The starting design is a 115-residue nanobody that sits against a mostly helical surface of its target, an RNA polymerase sigma-70 region 4 domain-containing protein from Eubacterium (possibly just one domain of it). Every structure here is a model, and every gain, loss or tie is a computed estimate rather than a measurement.

Target: MDTKKMFEEYWNNKAKIVLCENLIENRKMDMLPSMTQTLSHAPKGKGNESGVERSVIDRMEDDLIISYTNTMEKAKASITAVDKLLKVLNPKARGIVEERYIEKGTVEEIAEKFDLSVSTVNRTIKNTFETLDRISQYIV

Starting nanobody: QVQLQESGGGLVQAGGSLRLSCAASGSVSRGSLTTWYRQAPGKQREWVATMYAPGGIIYASSVEGRFTLSRDNAKNTVYLQMNSLKPEDTAVYYCNLLKHSGSYWGQGTQVTVSS

Numbering runs sequentially along each chain, without an antibody scheme. In the binder's CDR1, Arg30 lies against the target's Lys104 and forms a salt bridge with its Glu109, while Leu33 rests on its Trp11, Lys14, Ala15 and Val18. From CDR2, Tyr52 meets the target's Ala15 and Ile58 its Leu19. Framework Trp47 covers the target's Leu19 and Asn22, and His100 in CDR3 contacts its Tyr10 and Ile102. All mutations are in the binder, and each round starts from the current lead, the best design so far.

Problem. What happens when CDR1 receives R30D, G31D and L33Q?

Solution. Predicted binding is greatly reduced, and the starting design stays. Asp30 loses the salt bridge to the target's Glu109, and Asp31 only grazes the surface. Gln33 hydrogen-bonds to the backbone of the target's Ala15 but gives up Trp11, Lys14 and Val18, and the pose shifts. Adding acids near target glutamates and removing hydrophobic contact could both be costly.

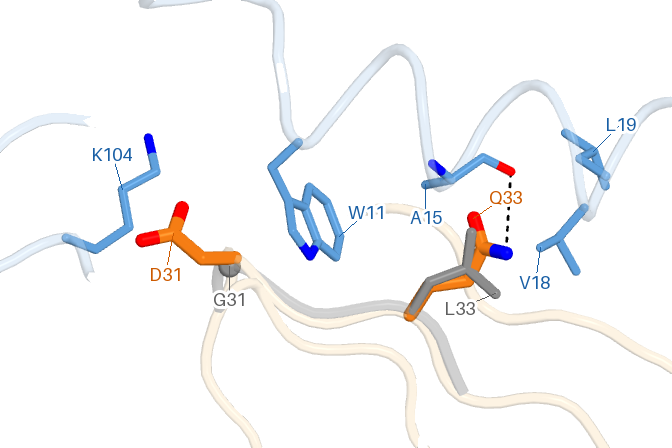
L33Q and G31D near the target's Trp11, Ala15 and Lys104, with the old binder laid onto the new pose, old side chains gray, new ones orange and target residues blue. Only one of the repeated predictions is pictured each time, with dashes for its possible hydrogen bonds; the description keeps to bonds found in a majority of the models.

Problem. How does the design fare with L33I in CDR1 and H100Y in CDR3?

Solution. It ranks better and becomes the current lead. Ile33 keeps the target's Trp11, Lys14 and Ala15, though not Val18, and Tyr100 meets its Tyr10 and Ile102 as histidine did. The larger ring may suit these nonpolar neighbors, but the contacts change too little to explain the gain.

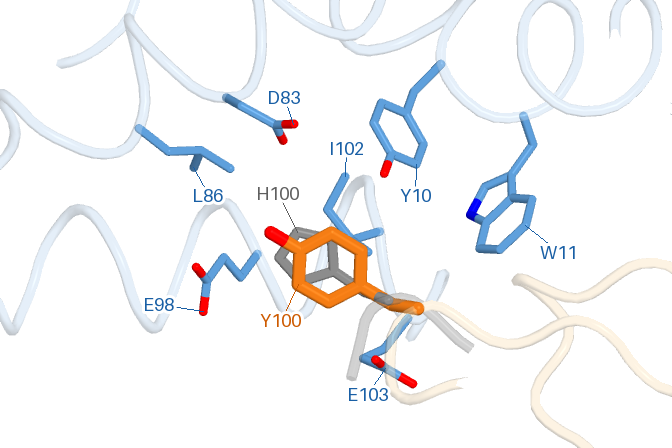
H100Y among the target's Tyr10, Glu98 and Ile102.

Problem. What is the effect of G31L in CDR1 with Y52R and I58F in CDR2?

Solution. Predicted binding is essentially unchanged, so the lead stays. Leu31 settles against the target's Trp11, Glu103 and Lys104, which glycine only brushed. Arg52 keeps the target's Ala15 and adds a hydrogen bond to its Asn12, while Phe58 takes over the contact with its Leu19. Losses elsewhere, including the bond from the binder's Ser29 to the target's Glu103, may offset these additions.

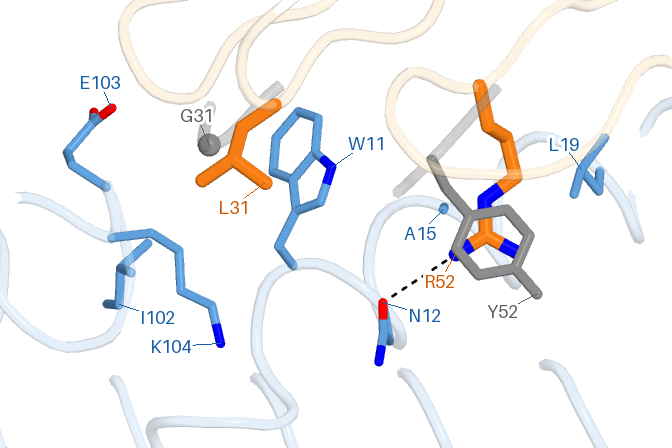
G31L and Y52R beside the target's Trp11, Asn12, Ala15 and Lys104.

Problem. What does G31P do on its own?

Solution. It is expected to help, and it joins the lead. Pro31 nestles against the target's Trp11, Glu103 and Lys104. The binder's Ile33 reaches the target's Val18, and Arg30 moves its hydrogen bond from the backbone of the target's Lys104 to that of Glu103. Leucine touched the same residues, so proline's contribution may include stiffening the loop.

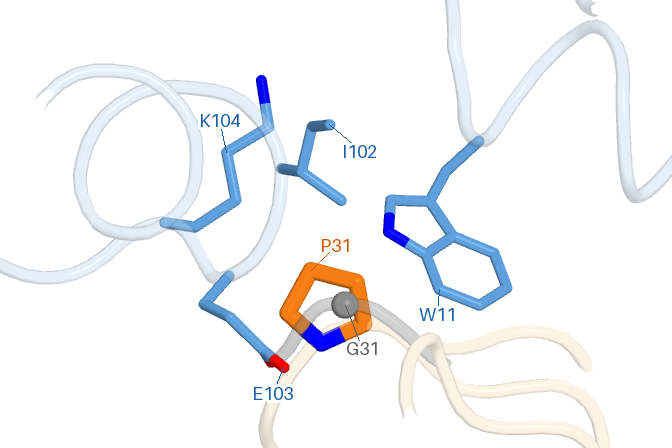
G31P next to the target's Trp11, Glu103 and Lys104.

Problem. How do S32K, Y52R and Y100T, spread across the CDRs, compare with the lead?

Solution. They rank far worse and are dropped. In the lead, Tyr100 now lies against the target's Tyr10, Glu98, Ile102 and Glu103 and hydrogen-bonds to Glu98; the small Thr100 reaches only Glu103. Lys32 takes over the target's Trp11, Glu103 and Lys104 from Pro31. Arg52 bonds to the target's Asn12 but leaves its Leu19. New hydrogen bonds apparently cannot repay the lost ring contacts.

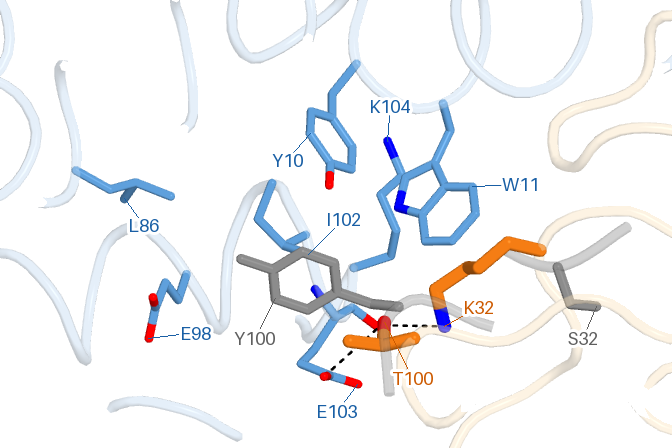
Y100T and S32K with the target's Tyr10, Trp11, Ile102 and Glu103.

Problem. What follows from R30K in CDR1 and Y100R in CDR3?

Solution. The predicted effect is negative, and neither is kept. Lys30 retains the charge but loses both the salt bridge to the target's Glu109 and the bond to its Glu103 backbone, perhaps for want of arginine's reach and forked tip. Arg100 still contacts the target's Tyr10 and Ile102 and forms a salt bridge with its Glu98, but leaves Glu103.

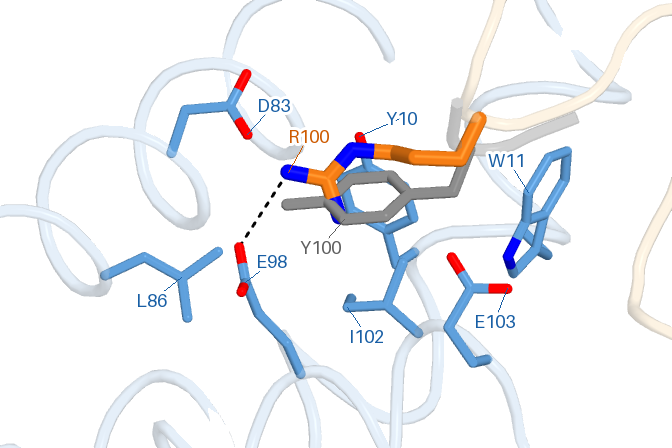
Y100R near the target's Tyr10, Glu98 and Ile102.

Problem. What if Y100R comes with R30S and S32T instead?

Solution. This combination is expected to hurt badly, and the lead stands. Arg100 forms salt bridges with the target's Asp83 and Glu98 and trades its Tyr10 for Trp11. The short Ser30 merely skims the target's Glu103, and Thr32 has no lasting contact. Extra charge pairing in CDR3 seems unable to make up for a weakened CDR1.

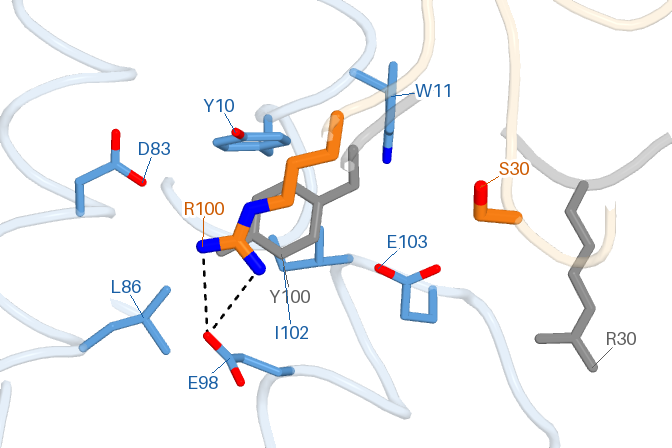
Y100R and R30S with the target's Asp83, Glu98 and Glu103.

Problem. Where do R30G and P31N in CDR1, with T50L in CDR2, leave the design?

Solution. It ranks worse, so all are discarded. Gly30 has no side chain to pair with the target's Glu109, and Asn31 keeps its Trp11 and Lys104 but loses Glu103. Leu50 adds the target's Val18 to the Leu19 contact that threonine made, as Ile33 lets go of Val18. A looser CDR1 is a plausible cause.

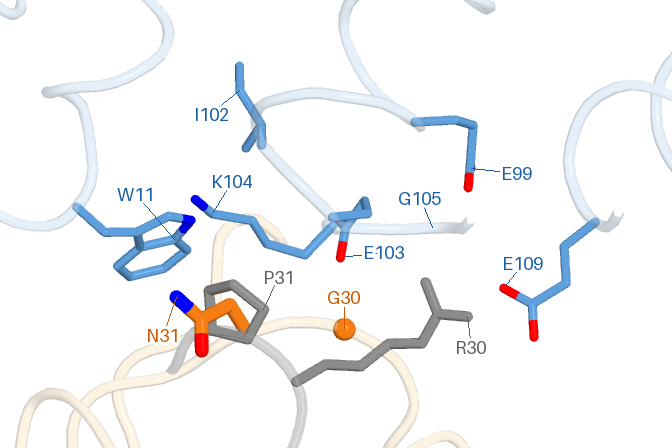
P31N and R30G near the target's Trp11, Glu103, Lys104 and Glu109.

Problem. What do S32G and I33R in CDR1 do together with K99R in CDR3?

Solution. Predicted binding falls steeply, and the lead is retained. The model finds no reliable pose, so new contacts cannot be read. Ser32 and Lys99 had only skimmed the target's Trp11, whereas Ile33 sat among its Trp11, Lys14, Ala15 and Val18. A long cation in that largely nonpolar patch, beside a lysine, is the likeliest suspect.

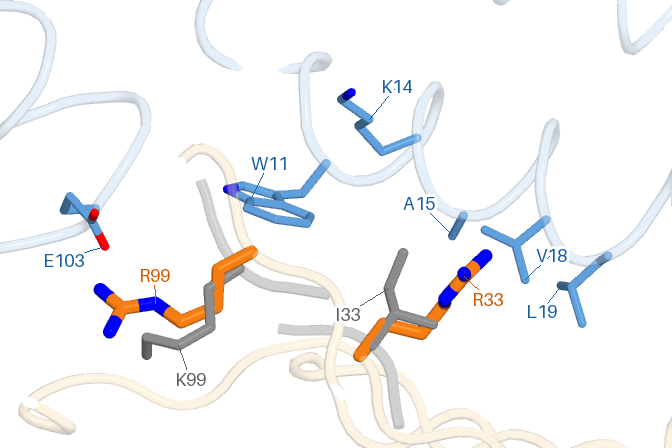
I33R and K99R laid onto the earlier design's pose, near the target's Trp11, Lys14 and Val18.

Problem. How does the binder respond to P31H and S32D in CDR1 and L98N in CDR3?

Solution. The predicted effect is strongly negative, and the set is dropped. His31 holds only the target's Lys104, while Asp32 and Asn98 remain marginal contacts. Although unmutated, Arg30 loses its links to the target's Glu103 and Glu109, suggesting that its neighbors help position it.

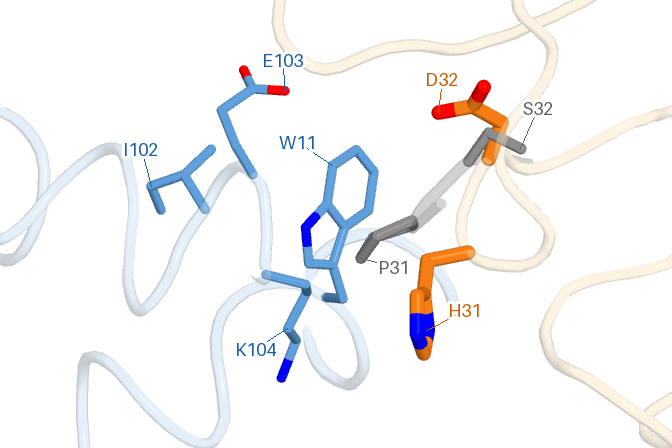
P31H and S32D beside the target's Trp11, Glu103 and Lys104.

Problem. What comes of pairing R30K with Y100W?

Solution. The pair ranks worse and is left behind. Trp100 keeps tyrosine's neighbors and adds the target's Leu86, but lacks the hydrogen bond to its Glu98. Lys30 again fails to engage the target's Glu109. Either loss could matter, so tryptophan alone remains untested.

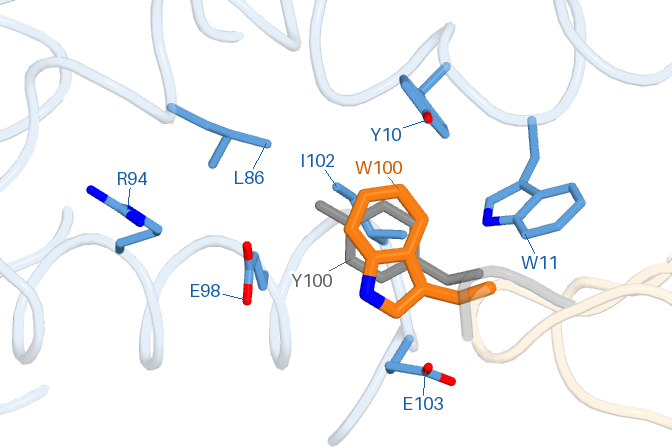
Y100W among the target's Tyr10, Leu86, Glu98 and Ile102.

Problem. What does L98K, in CDR3, do by itself?

Solution. Predicted binding is sharply reduced, so leucine stays. Both side chains only brush the target's Trp11 and Val18, so direct contacts do not explain the drop. Elsewhere, Pro31 loses the target's Glu103, Ile33 its Lys14 and Trp47 its Leu23, while new hydrogen bonds form to its Asn22 and Asn26. Leucine may support the binder's loops in a way that a charged residue cannot.

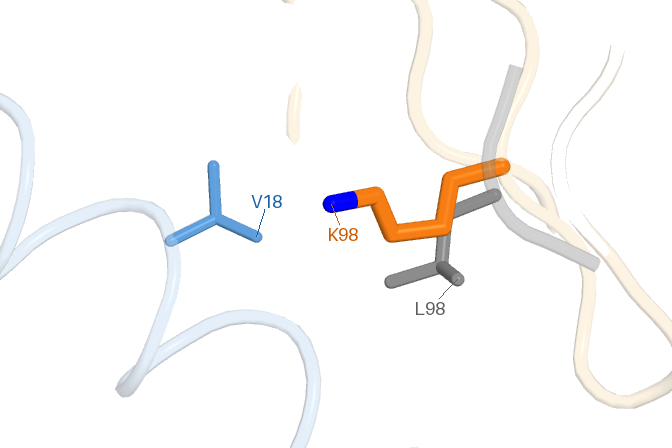
L98K beside the target's Val18.

Problem. What is the result of P31L and T35Y in CDR1 with T50A in CDR2?

Solution. The variant ranks far worse and is set aside. No dependable pose emerges. In the lead, Pro31 meets the target's Trp11, Thr50 rests on its Leu19, and Thr35 lies just at the edge of its Val18 and Asn22. Leu31 appeared earlier in a neutral round, which points tentatively to crowding by Tyr35 or the loss of Thr50.

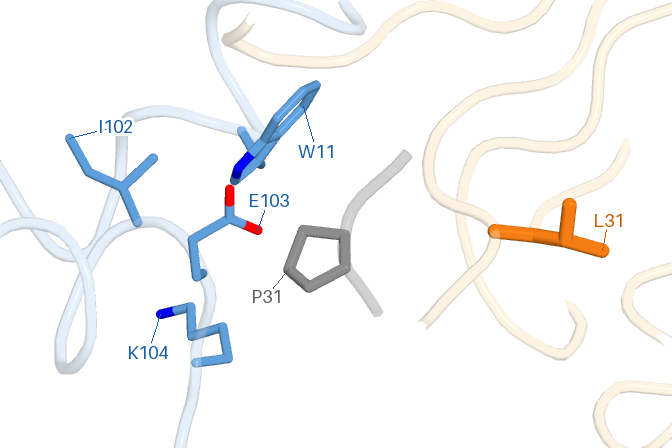
P31L laid onto the earlier design's pose, near the target's Trp11, Glu103 and Lys104.

Problem. And if T35Y is combined with Y100I?

Solution. Predicted binding is much reduced, and the lead carries on. Again the binder cannot be placed with confidence. Isoleucine lacks the ring and hydroxyl that Tyr100 offers the target's Tyr10 and Glu98. Tyr35 is common to this round and the previous one, hinting at limited room there, though it is never tested alone.

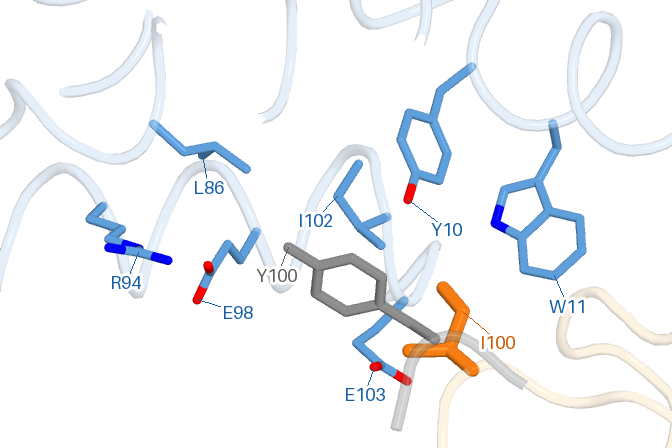
Y100I with the target's Tyr10, Glu98 and Ile102.

Problem. How do Y52A and I58Y in CDR2 fare with S101R in CDR3?

Solution. The predicted effect is positive, giving a new lead. Arg101 forms a salt bridge with the target's Glu98, where serine had no stable contact. Tyr58 keeps the target's Leu19, while Ala52 gives it up and only grazes Ala15; the binder's Pro54 now meets the target's Trp11. The new charge pair is an attractive explanation, but it is not isolated.

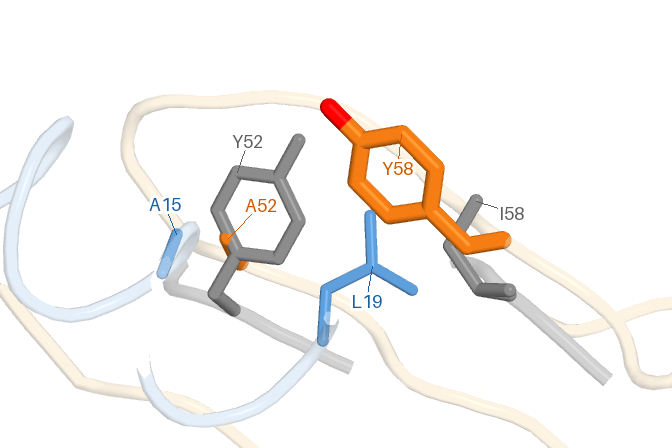
Y52A and I58Y beside the target's Ala15 and Leu19.

Problem. What happens with L98A and R101L, both in CDR3?

Solution. They are expected to hurt, and neither is carried forward. Leu101 cannot pair with the target's Glu98 and finds no other partner. Ala98 loses leucine's faint touch on the target's Val18. The result fits a useful salt bridge at 101, a supporting role for Leu98, or both.

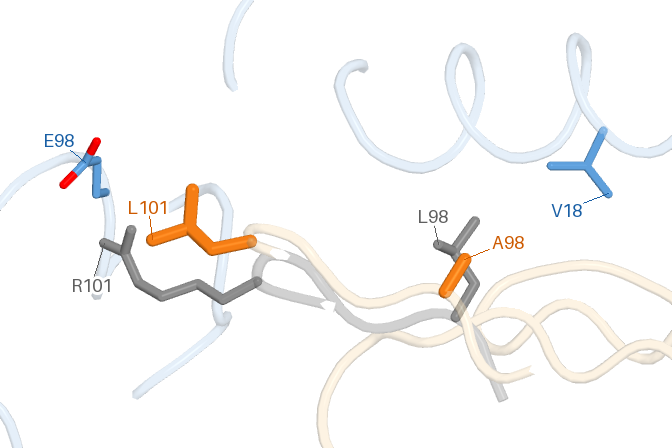
L98A and R101L with the target's Val18 and Glu98.

Problem. What do A53H and P54D in CDR2 bring, along with S103N in CDR3?

Solution. Predicted binding is improved, and all enter the lead. Unlike alanine, His53 reaches the target, lying against Trp11 and Asn12 and hydrogen-bonding to Asn12. Asp54 gives up proline's contact with the target's Trp11, and the binder's position 103 stays out of contact. Arg30 also gains a salt bridge to the target's Glu99. Histidine's polar ring plausibly suits this mixed site, though the credit is shared.

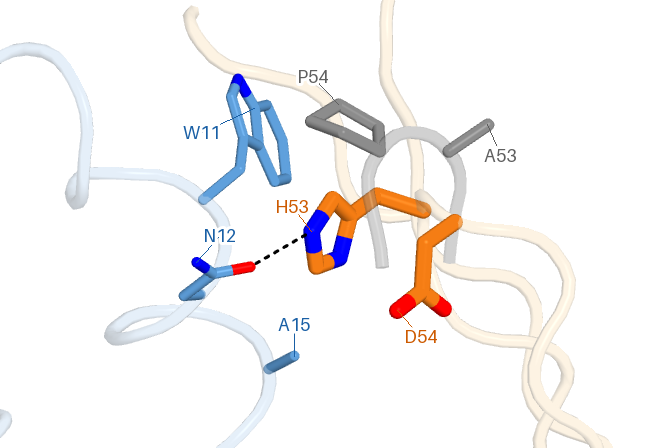
A53H and P54D near the target's Trp11, Asn12 and Ala15.

Problem. How does the design do with R30N in CDR1 and K99T and Y100K in CDR3?

Solution. It ranks worse, and the lead is kept. Neutral Asn30 loses the salt bridges to the target's Glu99 and Glu109, Lys100 retains only its Ile102, and Thr99 skims its Trp11 as lysine did. Arg101 also parts from the target's Glu98. The binder probably suffers from losing so much of its hold on these acids.

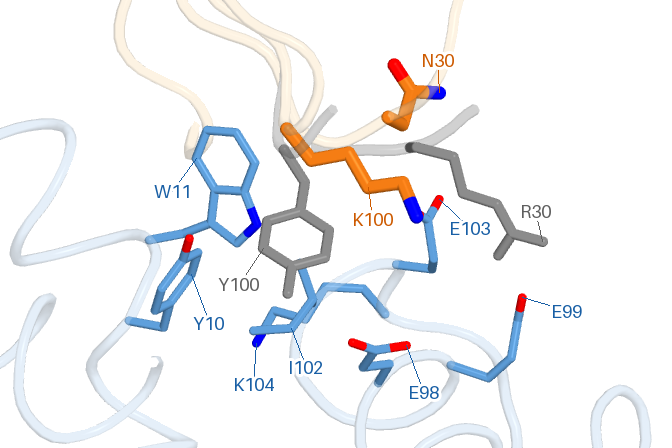
Y100K and R30N among the target's Tyr10, Glu98, Glu99 and Ile102.

The best design overall carries G31P, L33I, Y52A, A53H, P54D, I58Y, H100Y, S101R and S103N. It ranks far better than the start, and its interface is predicted with confidence.

Final nanobody: QVQLQESGGGLVQAGGSLRLSCAASGSVSRPSITTWYRQAPGKQREWVATMAHDGGIYYASSVEGRFTLSRDNAKNTVYLQMNSLKPEDTAVYYCNLLKYRGNYWGQGTQVTVSS

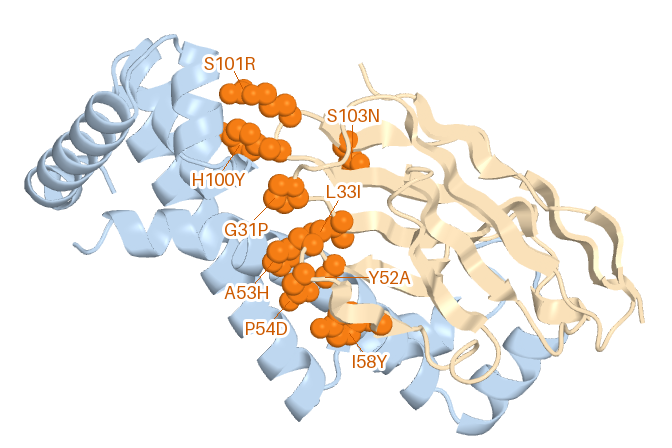
The whole final complex, with the target pale blue, the binder pale orange and side chains that differ from the start as orange spheres.

The predictions favor a binder that covers the target's nonpolar stretch and pairs with its glutamates. For the target's Trp11, Ala15 and Val18, that means proline at 31 and an aliphatic side chain such as isoleucine at 33. His53 adds a ring against the target's Trp11 and a bond to its Asn12, while Thr50 and Tyr58 cover its Leu19. Framework Tyr37, Trp47 and Ser61 extend the interface over the target's Asn22, Leu23, Asn26 and Asp30, but were never varied.

On the acidic side, the favored residues are arginine at 30 for the target's Glu99, Glu103 backbone and Glu109, tyrosine at 100 for its Tyr10, Ile102 and Glu98, and arginine at 101 for Glu98. The predictions argue against replacing Arg30, even with lysine, or Tyr100, and against polar or charged residues at 33, tyrosine at 35 and the loss of Leu98. Only G31P and L98K were tested alone, so the other preferences are inferred from combinations.